# Side-chain replacements in a minibinder against a Chlorobiaceae DUF3300 protein

The target is a DUF3300 domain-containing protein from Chlorobiaceae.

Target sequence: MKKTIWLAAGVAGMLLGTPAIEARGAVNVQIRALNDHSFVIDSRPSFINLPERGFSVAVGTPYDIVYYDHRYYINQKGSWYRSSSYRGPWKVIREKNLPGKIRRHRLEDIKRYRDTEYSKISNRRTLEQQRSDENNRRVLEQQRSDENNRRVLEQQRSDENNRRVLEQQRSDENNRRVLEQQRHDENRR

Starting minibinder: SARKDRIRMQIDMLVDSYDRQMAQARLRLAQGADPEAVQRRMQQILENYVRQFYALNAELEAA

Backbone model:
């Protein structure tokens, strides 16, 4: 950025203050008021859709963030804020300027909707894990059964082969006895 | 509209660029870079983000 541009940005910069505090190491970077209020969204929030309500609500964050129609809305200490980016900057808005789908609900109710929906998702994941574990157990049981069946078949084939060998030995021995008897009869004469 | 969608995409890209640059600065600090130099770099990243955000948001509101 050239110096001329920074003169204009410098005026805006004086309104912004220091960057946000980083928790790692000794470097403290504070962002003073990307708006007039000291809150910082330091990672991309995950959202849960509330299809019956027509908006989404953040989970895993200390802030109550609503996402609707490509905009983010936060309630802090009774005031509402809006931004096109979860990073801000945030603009204070009057409650009447909230989208109707959000405005018709009290914040406490929005939190309850979020918690209820999150519980449904958590329960579904638990059931899916239980089904996966059962399927894995069934596969292992089938593999063990298949191995046992193969061992039984191999034993049966071995037993069958042994019987055939014994039958051949008996046949060979009977043939020798018959030939010996014929030789004895011939020698008499 | 397509114009609004393009500007929203630009805002998303700006956020991603900010996140990547901040992650890079944090990595340099962990690798032993001078903390004061890292702080100055993070401040620059923030100021660039805010300037570009205001420009894009003004375009979005005008669309």
């Amino acid at each position: 950025m050239k110096k001329t541009i920074w003169l204009a940005a410098g005026v805006a910069g004086m309104l912004l203050g220091t960057p946000a505090i980083e928790a790692r190491g000794a470097v403290n970077v504070q962002i003073r008021a990307l708006n007039d209020h000291s809150f910082v969204i330091d990672s991309r929030p995950s959202f849960i859709n509330l299809p019956e309500r027509g908006f989404s609500v953040a989970v895993g964050t200390p802030y109550d963030i609503v996402y609707y129609d490509h905009r983010y809305y936060i309630n802090q200490k009774g005031s509402w804020y809006r931004s096109s980016s979860y990073r801000g900057p945030w603009k204070v808005i009057r409650e009447k300027n909230l989208p109707g789908k959000i405005r018709r609900h009290r914040l406490e109710d929005i939190k309850r909707y979020r918690d209820t929906e999150y519980s449904k998702i958590s329960n579904r994941r638990t059931l899916e894990q239980q089904r996966s574990d059962e399927n894995n157990r069934r596969v292992l049981e089938q593999q063990r059964s298949d191995e046992n069946n193969r061992r039984v078949l191999e034993q049966q084939r071995s037993d069958e082969n042994n019987r055939r060998v014994l039958e051949q030995q008996r046949s060979d021995e009977n043939n020798r006895r018959v030939l010996e008897q014929q030789r004895h009869d011939e020698n008499r004469r | 509209s397509a114009r609004k969608d393009r500007i929203r995409m630009q805002i998303d890209m700006l956020v991603d660029s900010y996140d990547r640059q901040m992650a890079q600065a944090r990595l340099r600090l962990a690798q032993g870079a001078d903390p004061e130099a890292v702080q100055r770099r993070m401040q620059q990243i923030l100021e660039n983000y805010v300037r570009q955000f205001y420009a894009l948001n003004a375009e979005l509101e005008a669309a």

All structures and outcomes here are computed, and none has been checked by experiment.

## Design 1: M22R

Replacing M22, in the binder's first helix, with arginine is predicted to be strongly deleterious. The methionine makes no consistent contact with the target, and with arginine the binder cannot be placed reliably. The new positive charge may sit poorly near the target's R87, but without a dependable model that is conjecture. The starting design remains the incumbent.

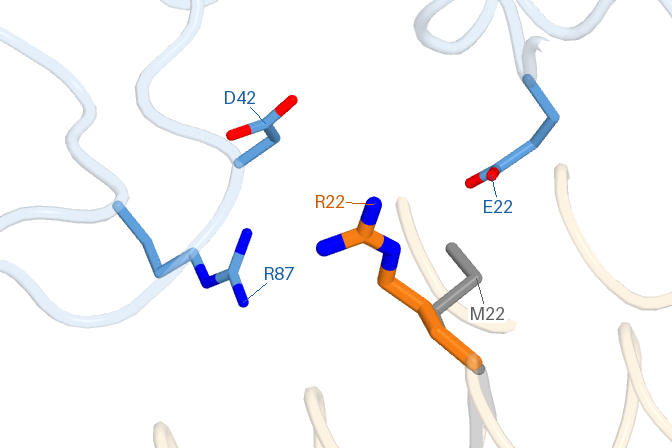
Binder M22R laid onto the earlier pose, with the old side chain in gray, the new one in orange and target residues E22, D42 and R87 in blue. Only one of the repeated predictions is pictured each time, with dashes for its possible hydrogen bonds; only those that persist from model to model count as bonds in the text.

## Design 2: M22R/E36Q

Pairing M22R with E36Q, in the binder's second helix, is also predicted to be strongly deleterious. Neither original side chain holds a contact with the target, and the variant again has no trustworthy binding mode. Removing the charge at position 36 does not offset the arginine, and the incumbent stands.

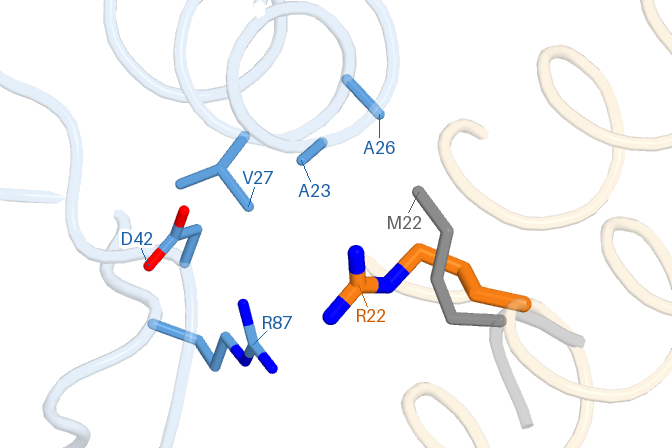
The M22R replacement in the binder, with target residues A23, A26, V27, D42 and R87.

## Design 3: M22R/N57D

The combination of M22R with N57D, in the second helix, is predicted to be beneficial. Binder D57 keeps the hydrogen bond that the asparagine made to the target's S84. R22 lies near the target's R87, an unfavorable meeting of positive charges that this design tolerates. The binder moves somewhat, and its Q39 loses contact with target V27.

Since M22R fares badly alone, the aspartate makes the difference when R22 is present. A carboxylate may accept the serine's hydrogen bond more strongly, and it may suit a surface rich in arginine and lysine. N57D is not tested by itself, however, so whether R22 helps or is merely carried along is unknown. Both replacements enter the new incumbent.

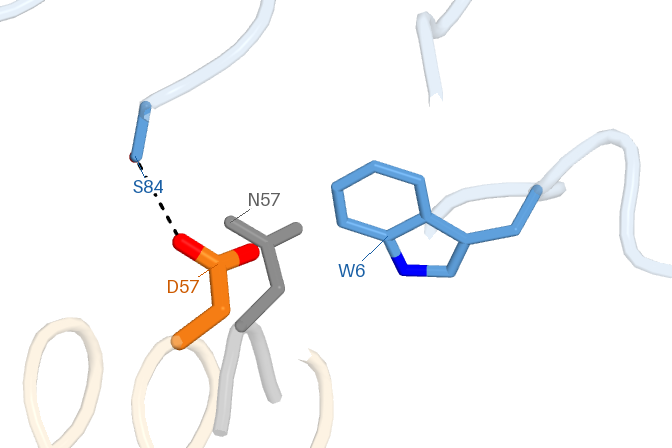
The N57D replacement in the binder, with target residues W6 and S84.

## Design 4: V15L/V50M

V15L in the first helix and V50M in the second are together predicted to be strongly deleterious. In the incumbent, binder V15 rests against the target's Y86 and binder V50 against its P89, both in one loop. With the longer side chains, no reliable complex emerges. These sites may have room only for compact hydrophobic residues, although either replacement could be responsible. Both valines stay.

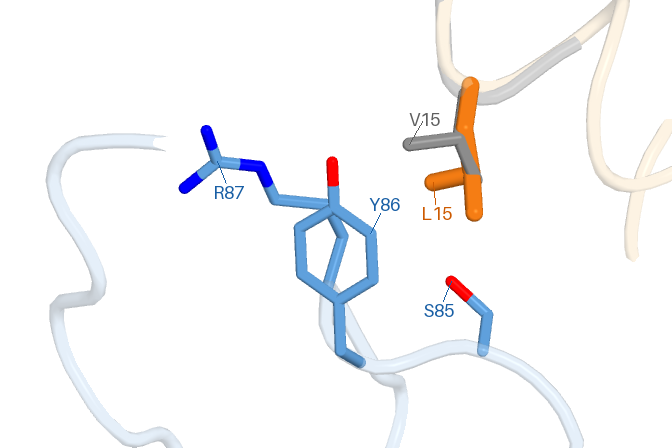
Binder V15L laid onto the earlier pose, with target residues S85, Y86 and R87.

## Design 5: F53W/L60R

Introducing F53W and L60R, both in the second helix, is predicted to be strongly deleterious. Binder F53 lies against the target's S84, S85 and P89, while L60 only grazes S84. The variant's position on the target is too uncertain to read contacts from. Tryptophan may be too bulky for the loop, or arginine may be unwelcome on this basic surface, and the design cannot separate the two. The incumbent is unchanged.

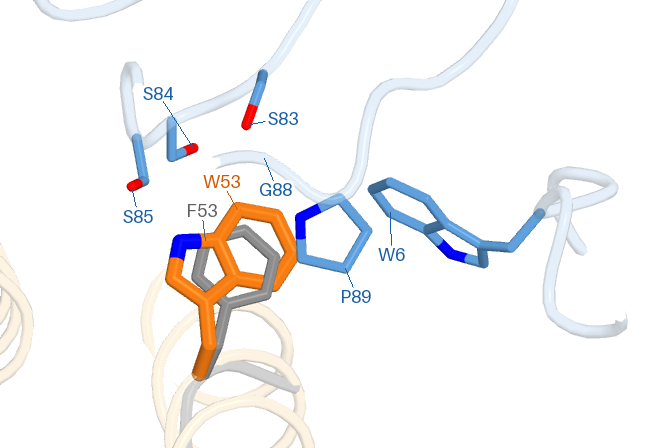
Binder F53W laid onto the earlier pose, with target residues S83, S84, S85, G88 and P89.

## Design 6: E36Q

Made alone on the incumbent, E36Q is predicted to be neutral. Neither glutamate nor glutamine at this second-helix position engages the target, which fits the indifference to charge. A shift in the pose brings binder V50 against the target's I31, without a net gain. The replacement is not carried forward.

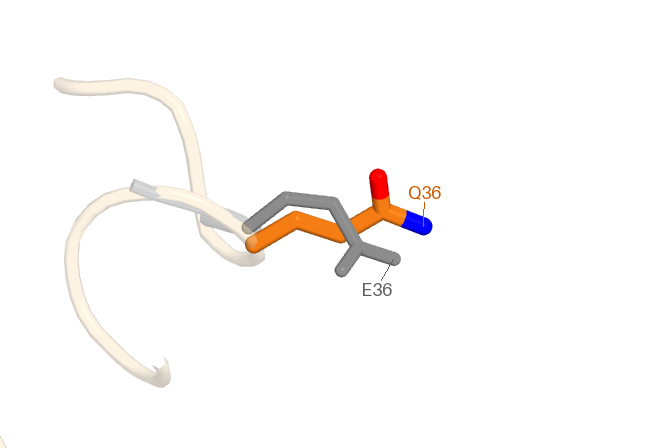
Binder E36Q, with the old binder laid onto the new pose and no target residue near enough to draw.

## Design 7: Y54F

Y54F, which removes a hydroxyl from the second helix, is predicted to be deleterious. The binder's tyrosine sits against the target's P89. Phenylalanine keeps that contact and also reaches target K91, but the binder adopts a different pose. No hydrogen bond from the hydroxyl to the target is seen, so the contacts do not explain the decline. A polar end on this side chain may simply suit the site better. The incumbent keeps Y54.

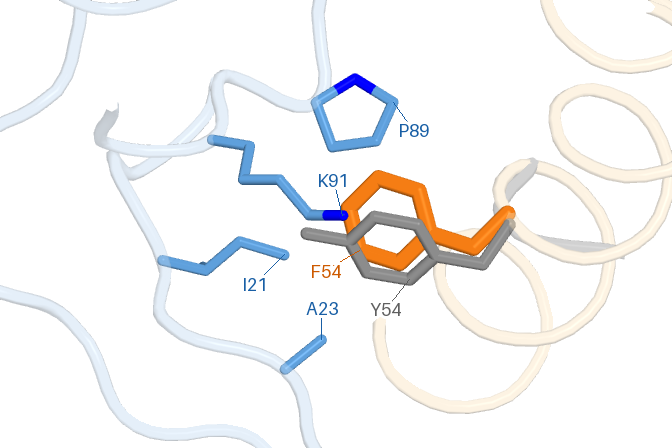
Binder Y54F, with the old binder laid onto the new pose, beside target residues I21, A23, P89 and K91.

## Design 8: V50A

Trimming binder V50 to alanine is predicted to be strongly deleterious. The valine contacts the target's P89, whereas the alanine meets L34, in a target helix, as the pose shifts. Binder Y54 gains a hydrogen bond to the backbone of that L34, which evidently does not compensate. Valine's branched side chain probably fills space against the proline ring that a lone methyl group cannot. The incumbent retains it.

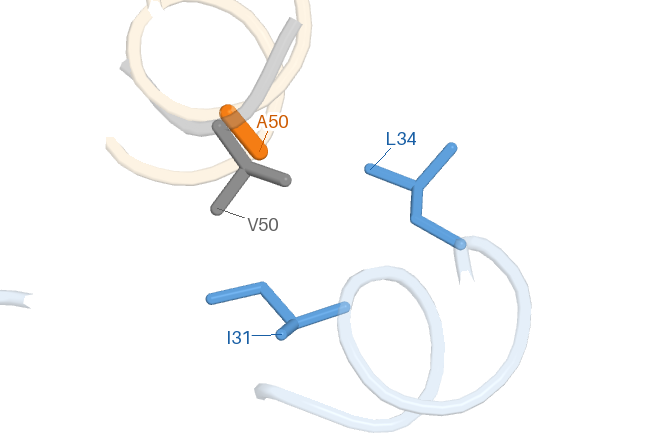
Binder V50A, with the old binder laid onto the new pose, beside target residues I31 and L34.

## Design 9: D19T

In the first helix, D19T is predicted to be strongly deleterious. The binder's aspartate forms a salt bridge with the target's R87. In a shifted pose, threonine still touches that arginine and hydrogen-bonds to it, but offers no opposite charge. The charge therefore seems to matter, perhaps all the more with the binder's own R22 close to R87. Threonine is also a modest helix former, which could add to the cost. D19 stays.

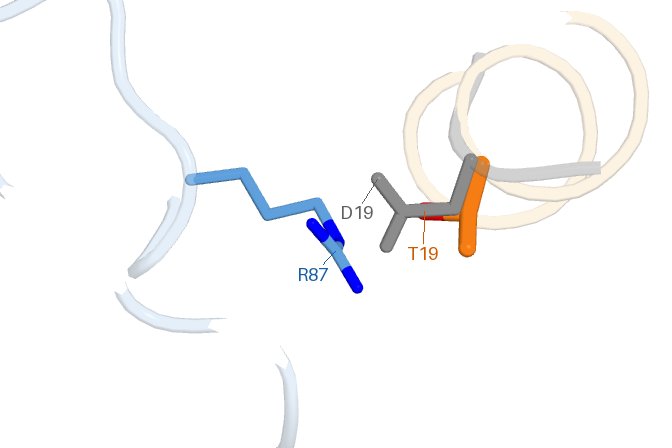
Binder D19T, with the old binder laid onto the new pose, beside target residue R87.

## Design 10: F53Y

Adding a hydroxyl to binder F53 through F53Y is predicted to be beneficial. The ring keeps its contacts with the target's S84, S85 and P89, and the residue now hydrogen-bonds to target S83 and to the backbone of S84. Tyrosine appears well matched to this serine-rich stretch, since it preserves the flat aromatic surface while supplying a partner for nearby polar groups.

The pose adjusts as well: binder I11 settles against target S84, and binder E61 forms a salt bridge with R82 on a target strand. These indirect gains may contribute. The design becomes the incumbent, carrying M22R/F53Y/N57D.

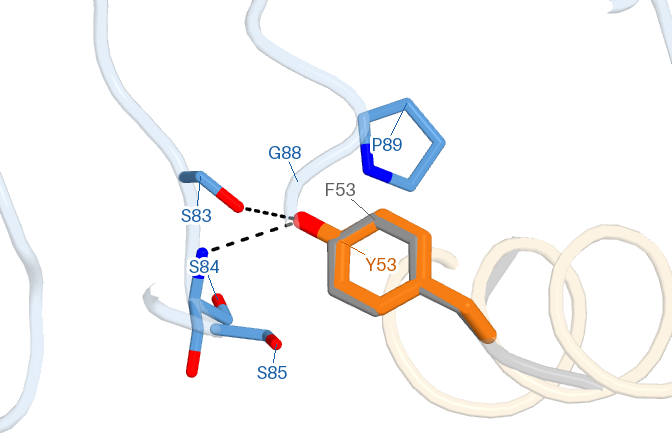
Binder F53Y, with the old binder laid onto the new pose, beside target residues S83, S84, S85, G88 and P89.

## Design 11: Y54N

The replacement Y54N is predicted to be beneficial. In the incumbent, binder Y54 presses against the target's L34 and P89, and the smaller asparagine only brushes them after a shift in pose. Reduced contact does not by itself explain an improvement. Together with the poorer result for phenylalanine, it suggests that this position needs no aromatic ring and prefers some polarity. Less bulk may also let the neighboring residues seat better. N54 joins the incumbent.

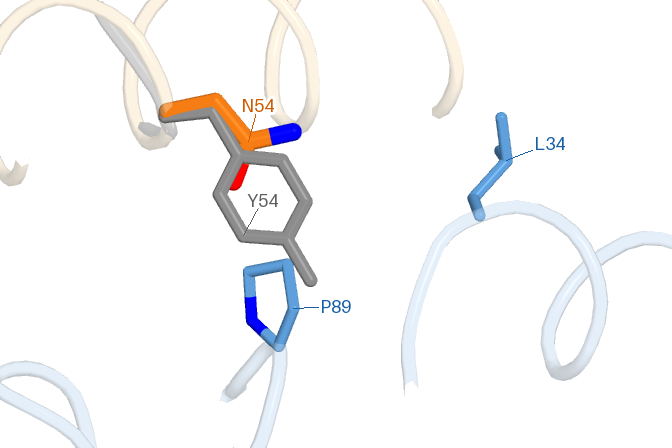
Binder Y54N, with the old binder laid onto the new pose, beside target residues L34 and P89.

## Design 12: L60S

Near the end of the second helix, L60S is predicted to be deleterious. The binder's leucine lightly touches the target's R71 and S84, and serine keeps only a faint contact with R71. As the pose shifts, binder R8 and R22 gain salt bridges to target D69 and D42, respectively, while binder Y49 no longer rests against target R87 and G88.

The new ion pairs seem a poor trade for that close fit to the loop. Serine also supports a helix less well than leucine, so the effect may be partly structural. The incumbent keeps L60.

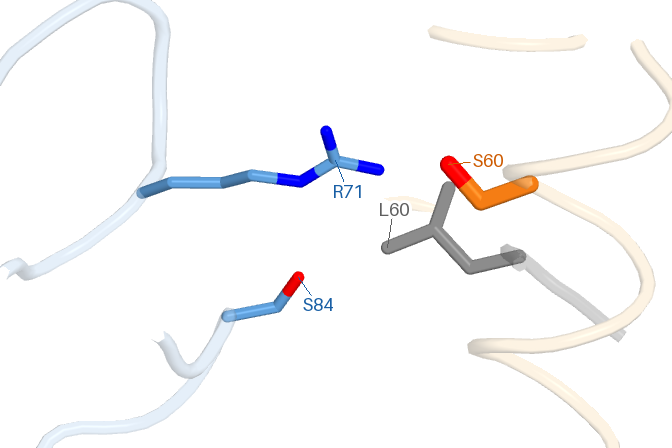
The L60S replacement in the binder, with target residues R71 and S84.

## Design 13: D19N

Exchanging binder D19 for its amide counterpart, asparagine, is predicted to be strongly deleterious. The incumbent's aspartate hydrogen-bonds to the target's Y86 and pairs with R87, whereas the variant finds no dependable placement. Asparagine has nearly the same size and shape, so this result, like that for threonine, points to the negative charge as the essential feature. The replacement is dropped.

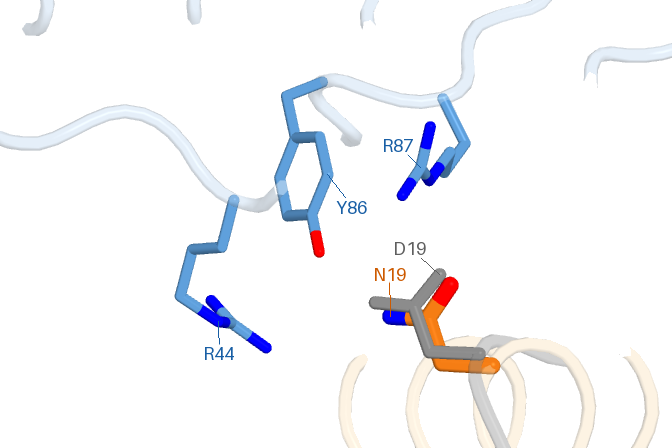
Binder D19N laid onto the earlier pose, with target residues R44, Y86 and R87.

## Design 14: A25I

A25I, in the binder's first helix, is predicted to be neutral. Neither side chain makes lasting contact with the target, although the pose moves somewhat. The extra hydrophobic surface apparently has no target partner to cover, and the incumbent keeps its alanine.

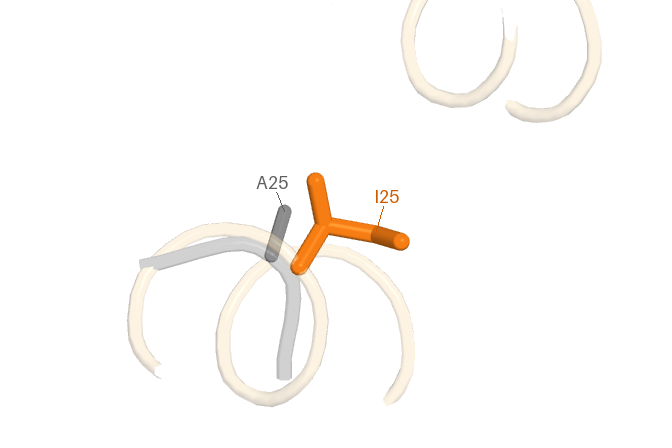
Binder A25I, with the old binder laid onto the new pose and no target residue near enough to draw.

## Design 15: E47K

The charge reversal E47K, in the second helix, is predicted to be neutral. The binder's glutamate has no regular target partner, and lysine just reaches the target's L34. The position seems peripheral enough to accept either charge. The incumbent does not change.

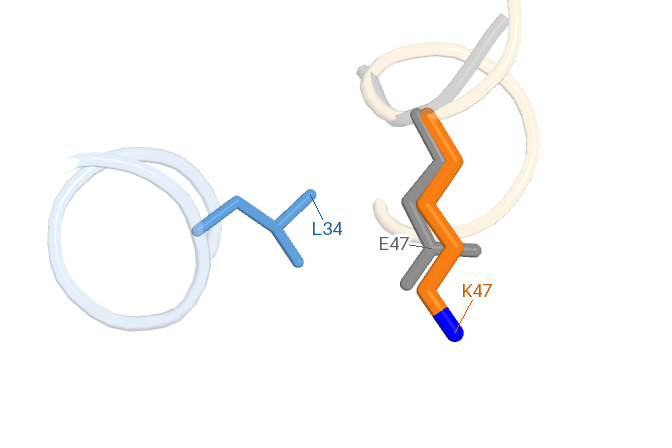
Binder E47K, with the old binder laid onto the new pose, beside target residue L34.

## The resulting binder

The best design overall is Design 11, which carries M22R/F53Y/Y54N/N57D. It is predicted to be a large improvement on the start, and its interface is modelled with confidence.

Final sequence: SARKDRIRMQIDMLVDSYDRQRAQARLRLAQGADPEAVQRRMQQILENYVRQYNALDAELEAA

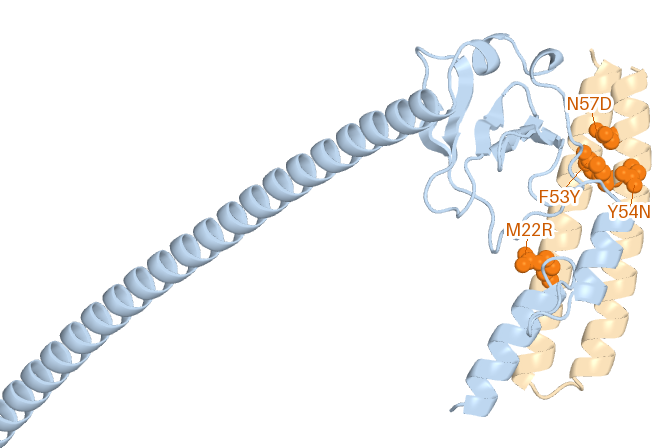
The whole final complex, with the target in pale blue, the binder in pale orange and the side chains that differ from the start as orange spheres.

## What the predictions favor for this target

The predictions favor a binder whose two helices both engage the target's S84 to P89 loop. On the first helix, binder I11, V15 and Y18 lie against target S84, Y86 and R87, respectively, and D19 bonds to both Y86 and R87. On the second, binder Y49 covers target R87 and G88 and hydrogen-bonds to S85 and the G88 backbone. Y53 joins ring contacts with hydrogen bonds to S83 and the S84 backbone. Hydrophobic support comes from binder L46 against target I31 and from V50 against L34 and P89.

Acidic side chains answer the target's basic residues. In the final model, binder D16 pairs with target R44, D19 with R87, D57 with K91, and E61 with R71 and R82. Of these charges, only D19 is probed by single replacements, and both uncharged alternatives are strongly disfavored. Binder R8 contacts target H70, and R22 hydrogen-bonds to the backbone of target D42. R22 also remains near R87, however, and deserves caution, since it fares well only in designs that contain D57.

The favored choices are aspartate at binder position 19, valine at 50, tyrosine at 53, a small polar residue such as asparagine at 54, and leucine over serine at 60. Beyond losing the D19 charge, the changes to avoid are shrinking V50 and placing phenylalanine at 54. The pairs V15L/V50M and F53W/L60R are also disfavored, though their members are not assessed separately. Binder positions 25, 36 and 47 tolerate the replacements tried, with no predicted gain.